# Mutating a nanobody against a clostridial YbjN domain-containing protein

The starting design was a 113-residue nanobody seated against helices of a YbjN domain-containing protein from Clostridia. All structures and binding effects described here were computed, not measured.

Target sequence: MAEHWEAGFLGFLEVVLREISSDTQLDLGDQEDDQPVLRCILPVLRGGQVELPMEITVEHLKEGSSQLQIYCLLFDSIPPAAVPEVEKIIMRLNEFITLGHFGIYYRSRQIFFNHAYTVETETNSEGVLKNIGVTLDIIMETVDNAYDLLQKAVDMEITCAEAVEKNLVLVQ

Starting nanobody: DVQLQASGGGSVQAGGSLRLSCVASQNLSNAVLIGWYRQVPGSQRERVALILGERLFYAGSVEGRFTISRDNAKNSIYLQMNNLKPEDSAVYYCRAIYADSYWGQGTQVTVSS

Structure prediction before any mutation:
Amino acid sequence: MAEHWEAGFLGFLEVVLREISSDTQLDLGDQEDDQPVLRCILPVLRGGQVELPMEITVEHLKEGSSQLQIYCLLFDSIPPAAVPEVEKIIMRLNEFITLGHFGIYYRSRQIFFNHAYTVETETNSEGVLKNIGVTLDIIMETVDNAYDLLQKAVDMEITCAEAVEKNLVLVQ
Amino acid sequence: DVQLQASGGGSVQAGGSLRLSCVASQNLSNAVLIGWYRQVPGSQRERVALILGERLFYAGSVEGRFTISRDNAKNSIYLQMNNLKPEDSAVYYCRAIYADSYWGQGTQVTVSS
Repeated sequence: MAEHWEAGFLGFLEVVLREISSDTQLDLGDQEDDQPVLRCILPVLRGGQVELPMEITVEHLKEGSSQLQIYCLLFDSIPPAAVPEVEKIIMRLNEFITLGHFGIYYRSRQIFFNHAYTVETETNSEGVLKNIGVTLDIIMETVDNAYDLLQKAVDMEITCAEAVEKNLVLVQ
Repeated sequence: DVQLQASGGGSVQAGGSLRLSCVASQNLSNAVLIGWYRQVPGSQRERVALILGERLFYAGSVEGRFTISRDNAKNSIYLQMNNLKPEDSAVYYCRAIYADSYWGQGTQVTVSS
């Protein structure tokens, strides 16, 4: 695989994230067109008691421009019976989230959080590096704040109507 | 090139407190990761307390006793260490990661029983 700004940037993030993660792996892929993926497991949920799997990719768009994507897996293989109330709760959560969004991959019944944005690669400046730190902080806080509510919904211990009544989600 | 100057170490009895300071020569708000590490002779440096963005990370052995903070106006990183134990005795190093990683020179903390 040829060296690109994208792989180098993920290498830098690997160094940083390895300091706070329980496991960090940079997967460069086996094939020329495979997209490099940085995978890490971060102890950030419930004050560090629950681990958060995160994947970061950087995709070349055009000269001087790339797309950074940050994906977090919160729950895997949730019960089919839980899905309708989880959907409602996710819609309520997303209404007031300004960076990224929660979602469901229906085939696997996974609850995820995802954020993507473009970065200017030719500057390779302190600004790009500082922005990823701020972005990761916002994502970690957003996901941590929602985790317990989503867990209760997955366990079918709360409905969206109950979450609204208990002020666990915002309403307009 | 970034210079980090650590200070505030010293000798204290078990149960005591110390406050470590580290002054950076560049704008600390541009660092991606900052924090404190410690090393006992013959061992590798271990992570004590780190800041990524606004989120704090502590080693289990110091959680609840140590508090990391920073003051961007003074380009300073602090470690408040309370209820110190003999096993906290070490050289403490501050670290800041910008594009490259930079270390302070270290400050000795000695806790007597």

Residues are numbered sequentially along each chain, not by an antibody scheme. The nanobody surrounded target Glu19 with a salt bridge from Arg95, a hydrogen bond from Tyr37, and packing from Leu33, Arg47 and Leu50. Its Val32, Phe57 and Ile97, one from each binding loop (CDR1 to CDR3), covered nearby hydrophobic surface. Each trial modified the current lead, the best design so far.

## Trial 1: G53R

Gly53 in CDR2 grazed target Gly133 and Asp137. The G53R variant was predicted to bind far less strongly than the current lead. Arginine packed against both residues and target Val134, but its bulk probably crowded the helix.

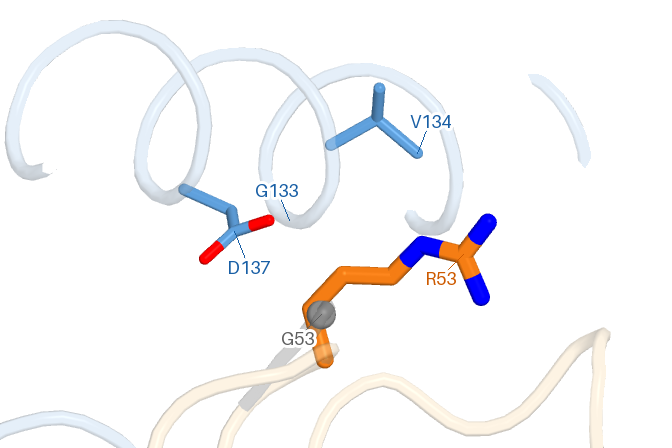
G53R is shown with the old residue gray, the new one orange, and target Gly133, Val134 and Asp137 blue. Throughout, dashed lines are the polar contacts of just the one model drawn; some don't hold up in repeat predictions, and the text doesn't count them.

## Trial 2: I97W

Ile97 in CDR3 rested on target Phe12. According to the prediction, I97W bound about as well as the current lead, which was retained. Tryptophan lay against target Val16 and Glu19 instead, apparently an even trade.

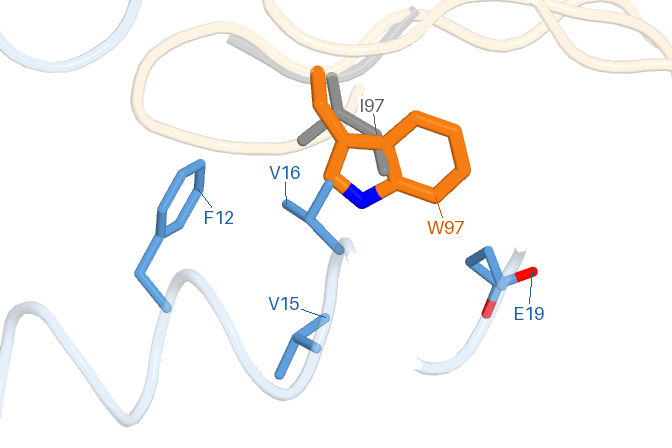
I97W is shown with target Phe12, Val15, Val16 and Glu19.

## Trial 3: R55L, F57H and Y98D

In CDR2, Arg55 contacted target Met140, and Phe57 covered target Ile20 and Val44; CDR3's Tyr98 skimmed target Phe12 and Leu129. The mutations were predicted to leave a much poorer binder. No reliable pose emerged, so contacts could not explain the loss.

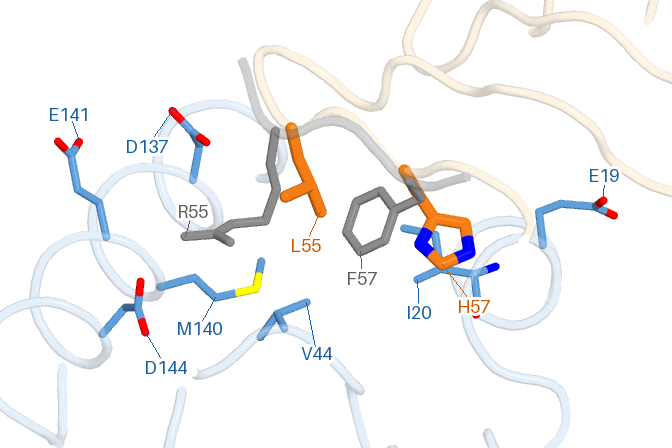
R55L and F57H appear near target Ile20, Val44 and Met140.

## Trial 4: S29L and V32H

In CDR1, Ser29 brushed target Lys130, while Val32 nestled against target Phe12, Val16 and Leu129. With both mutations, modelled binding was looser. Leu29 added no contact and His32 lost target Val16, suggesting that a polar ring suited this hydrophobic patch poorly, although neither mutation was tested alone.

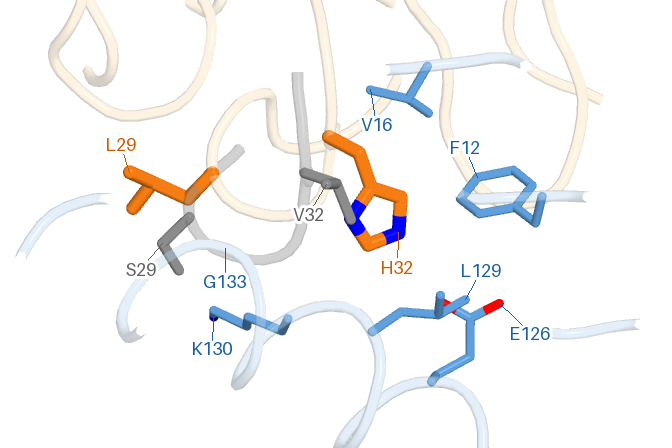
V32H and S29L appear with target Phe12, Val16, Leu129 and Lys130.

## Trial 5: F57W

The nanobody's Phe57 spanned target Ile20 and Val44. The F57W variant was computed to bind less strongly than the current lead. Tryptophan kept only Ile20, perhaps because its larger ring could not settle in the same way.

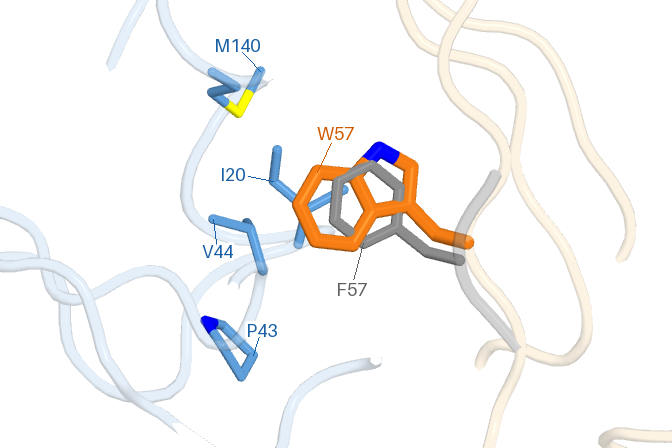
F57W is shown with target Ile20, Pro43, Val44 and Met140.

## Trial 6: S29Q, R55Y and A99H

Ser29 lay near target Lys130, Arg55 against target Met140, and CDR3's Ala99 at the edge of target Phe12 and Leu129. The prediction had the variant binding much like the current lead, and it was not adopted. Tyr55 packed against target Val44, Met140 and Glu141, hydrogen-bonding to the backbone of the latter two, while Gln29 and His99 stayed marginal. The added contacts brought no evident benefit.

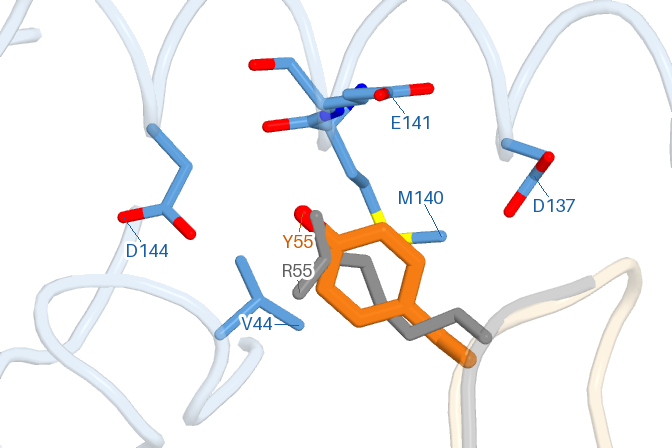
R55Y appears beside target Val44, Met140 and Glu141.

## Trial 7: N30S, L33I and R55K

In CDR1, Asn30 hydrogen-bonded to target Glu126 and Leu33 leaned on target Glu19; CDR2's Arg55 met target Met140. The mutations were predicted to yield a poorer binder. Ile33 and Lys55 added target Val16 and Val44, respectively, but Ser30 lost the hydrogen bond, one possible cost.

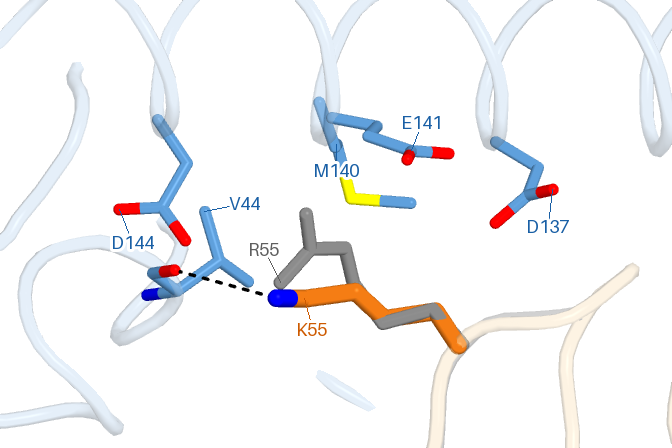
R55K appears beside target Val44, Met140 and Asp144.

## Trial 8: L33I and A99P

Leu33 adjoined target Glu19, and Ala99 scarcely reached target Phe12 and Leu129. Once both were mutated, computed binding was far looser. The complex could not be placed with confidence; proline's restricted backbone or isoleucine's branching may have disturbed a loop.

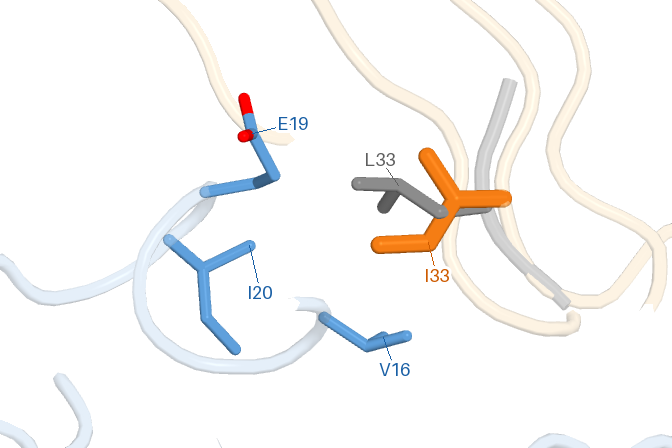
L33I is shown with target Val16, Glu19 and Ile20.

## Trial 9: L33F

Leu33, packed against target Glu19, was changed alone. The L33F variant was predicted to bind far less strongly than the current lead. Phenylalanine reached target Val16 as well, but its rigid ring may have fitted badly among the side chains surrounding Glu19.

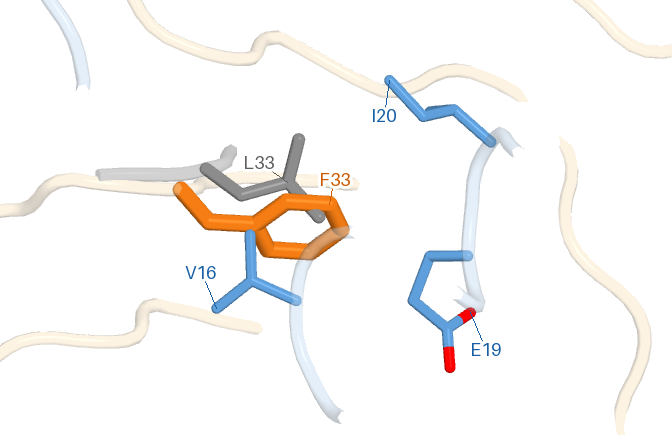
L33F is shown with target Val16, Glu19 and Ile20.

## Trial 10: V32I, L33V and F57L

Val32 contacted target Phe12, Val16 and Leu129; Leu33 met target Glu19; and Phe57 covered target Ile20 and Val44. According to the prediction, the variant bound far worse than the current lead. No dependable pose was available. Since all three positions stayed hydrophobic, shape probably mattered.

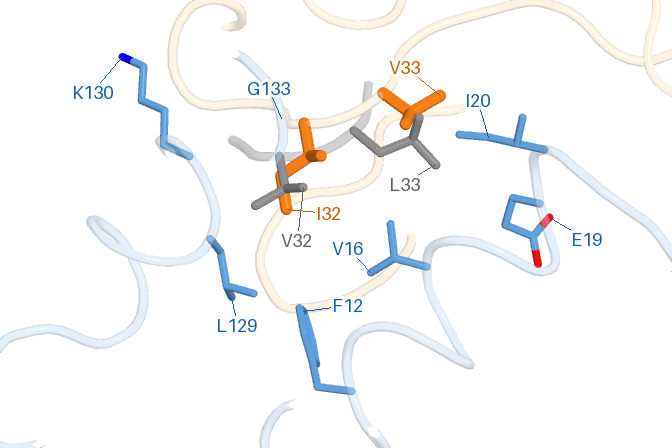
V32I and L33V appear with target Phe12, Val16, Glu19 and Leu129.

## Trial 11: S29N and L50V

Ser29 grazed target Lys130, and Leu50 in CDR2 pressed against target Glu19. The pair was predicted to make a better binder, which became the current lead. Asn29 remained peripheral, Val50 only brushed target Glu19 and Ile20, and framework Arg47 stopped packing against Glu19. Relief of crowding was plausible, but the contacts alone did not explain the gain.

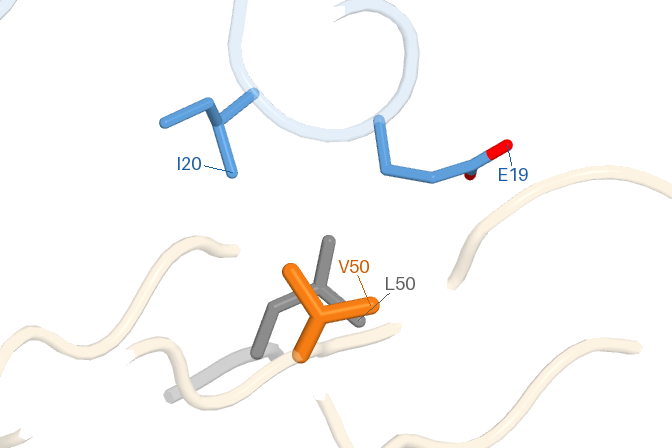
L50V appears beside target Glu19 and Ile20.

## Trial 12: E54N, F57V and Y98I

The backbone of Glu54 in CDR2 hydrogen-bonded to target Asp137, Phe57 covered target Ile20 and Val44, and Tyr98 skimmed target Phe12 and Leu129. With these mutations, modelled binding was much looser. Although Ile98 packed against target Glu126, Asn54 lost the hydrogen bond and Val57 lost Val44. The nanobody's Arg55 also gave up bonds to target Met140 and Asp144, suggesting a wider disturbance of CDR2.

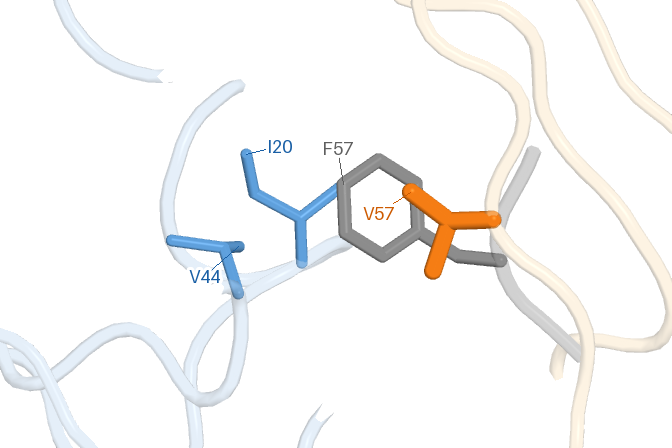
F57V appears beside target Ile20 and Val44.

## Trial 13: N29Y, N30R and G53S

In the current lead, these positions made only glancing contacts: Asn29 with target Lys130, Asn30 with target Glu126 and Lys130, and Gly53 with target Asp137. The variant was computed to bind more strongly and became the current lead.

Arg30 formed a salt bridge with target Glu126, the backbones of Tyr29 and Ala31 hydrogen-bonded to target Lys130, and Ser53 hydrogen-bonded to target Asp137. Small, polar serine apparently fitted where arginine had not, though the gain could not be assigned to any one mutation.

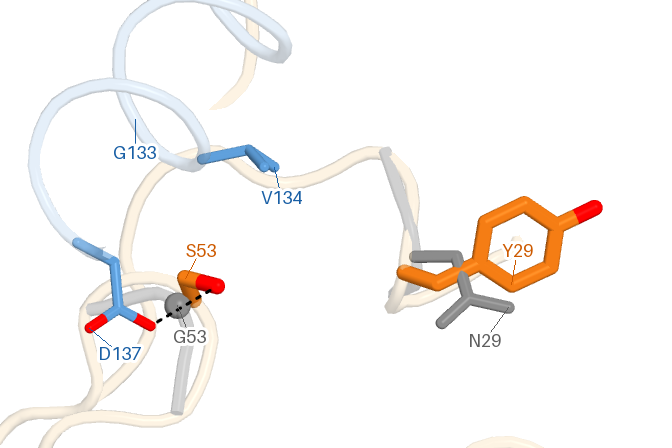
G53S and N29Y are shown with target Gly133, Val134 and Asp137.

## Trial 14: L33I and F57W

Leu33 still met target Glu19, and Phe57 target Ile20 and Val44. The prediction had the variant binding far worse than the current lead. Ile33 added target Val16, but Trp57 left both hydrophobic partners, a likely contributor to the loss.

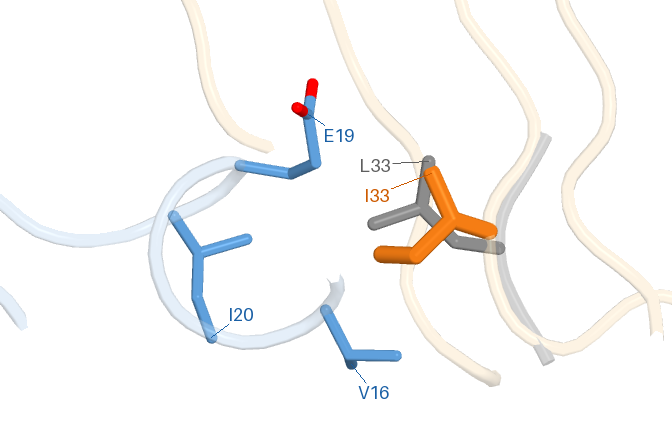
L33I appears with target Val16, Glu19 and Ile20.

## Trial 15: A31Y

Ala31 in CDR1 hydrogen-bonded through its backbone to target Lys130. A31Y was predicted to leave a much poorer binder. Tyrosine made no consistent target contact, suggesting that its bulk pulled the backbone out of position.

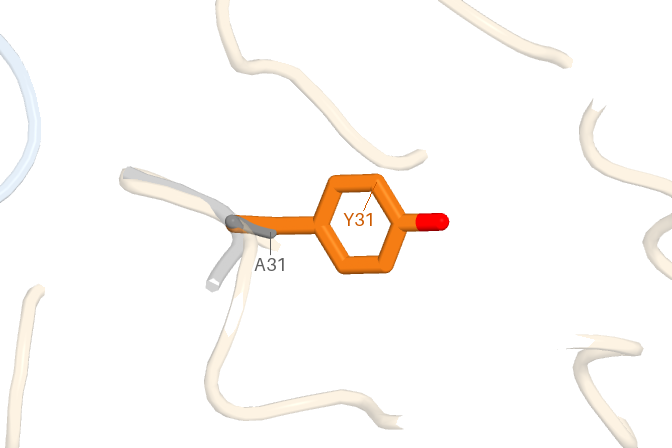
A31Y is shown with no target residue near enough to draw.

## Trial 16: R30D, I97L and Y98W

Arg30 paired with target Glu126, Tyr98 packed against that same glutamate, and Ile97 rested on target Phe12. Once all three were changed, computed binding was far looser. Leu97 kept Phe12, but Trp98 made only faint contacts. Asp30 paired with target Lys130, which lost its bonds to the nanobody's Tyr29 and Ala31 backbones. The charge reversal may have redirected CDR1.

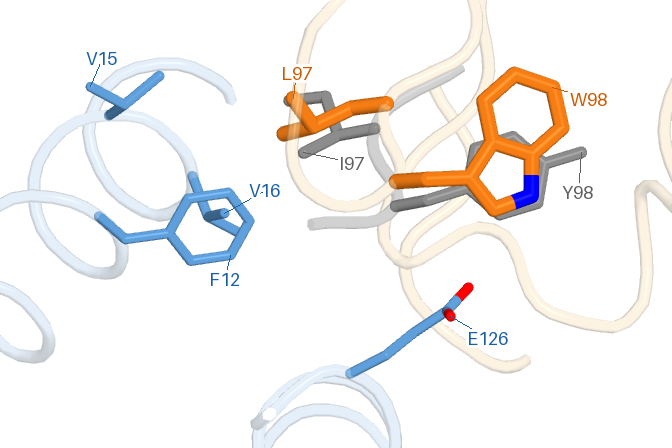
I97L and Y98W appear with target Phe12, Val16 and Glu126.

## Trial 17: F57S

Phe57 shielded target Ile20 and Val44. The F57S variant was predicted to bind far less strongly than the current lead. Serine hardly reached target Glu19 and Ile20, and was probably too small and polar to replace the ring.

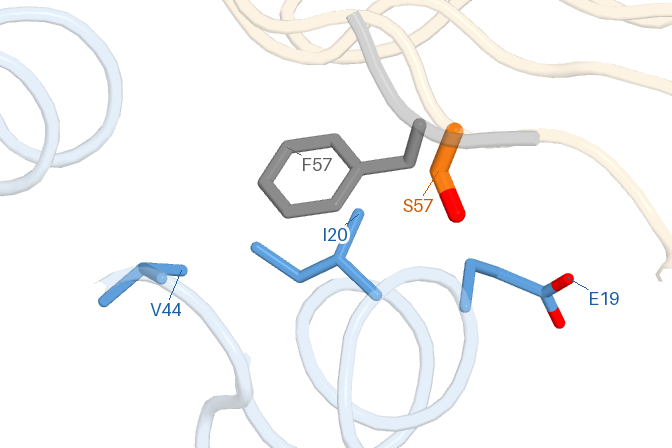
F57S is shown with target Glu19, Ile20 and Val44.

## Trial 18: A99L

Ala99 lightly touched target Phe12, Glu126 and Leu129. According to the prediction, A99L bound better than the current lead, and it was kept. Leucine packed against target Phe12, Ser125 and Glu126, while the nanobody's Ile97 left Phe12. The longer hydrophobic side chain probably filled space that alanine had left open.

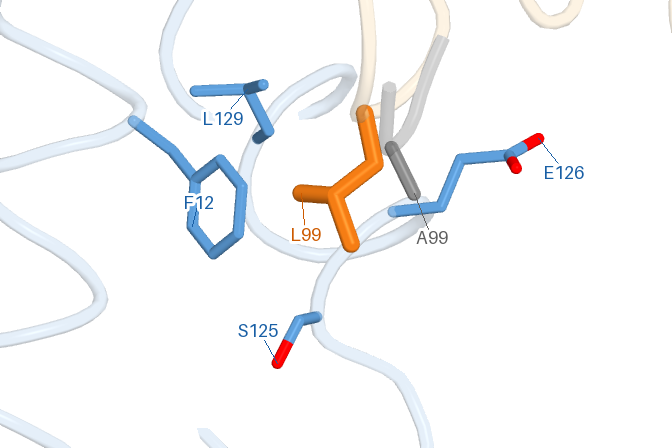
A99L appears with target Phe12, Ser125, Glu126 and Leu129.

## The resulting design and the target's preferences

The best design carried S29Y, N30R, L50V, G53S and A99L. It had a confidently modelled interface and was predicted to bind far better than the starting nanobody.

Final sequence: DVQLQASGGGSVQAGGSLRLSCVASQNLYRAVLIGWYRQVPGSQRERVAVILSERLFYAGSVEGRFTISRDNAKNSIYLQMNNLKPEDSAVYYCRAIYLDSYWGQGTQVTVSS

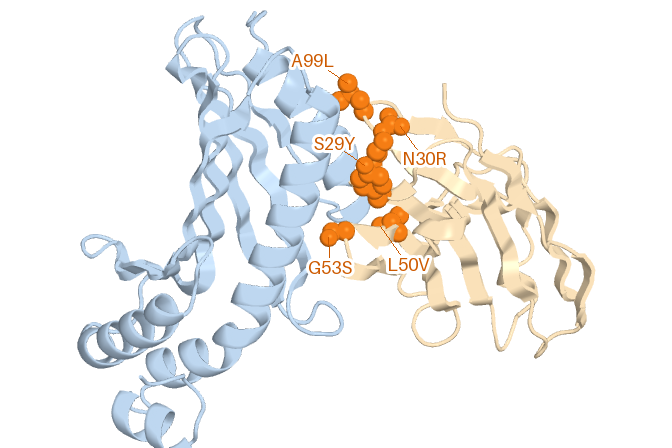
The final complex is shown with the target pale blue, the nanobody pale orange, and mutated side chains as orange spheres.

The predictions favored closely fitted hydrophobic side chains over target Phe12, Val16, Ile20 and Leu129, supplied by the nanobody's Val32, Leu33, Phe57, Ile97 and Leu99. Target Glu19 was held by the nanobody's Tyr37 and Arg95, neither of which was varied, with a compact valine nearby at position 50.

Along the target's other contact helix, the favored design placed positive Arg30 opposite target Glu126, the CDR1 backbone against target Lys130, and small, polar Ser53 beside target Asp137. Its Arg55 formed salt bridges with target Asp137 and Asp144.

The predictions argued against bulky residues at nanobody positions 31 and 53 and, less conclusively, against a negative charge at 30 or changes to Val32. They also favored leaving Leu33 and Phe57 alone: every variant that replaced either, singly or in combination, was predicted to bind more weakly.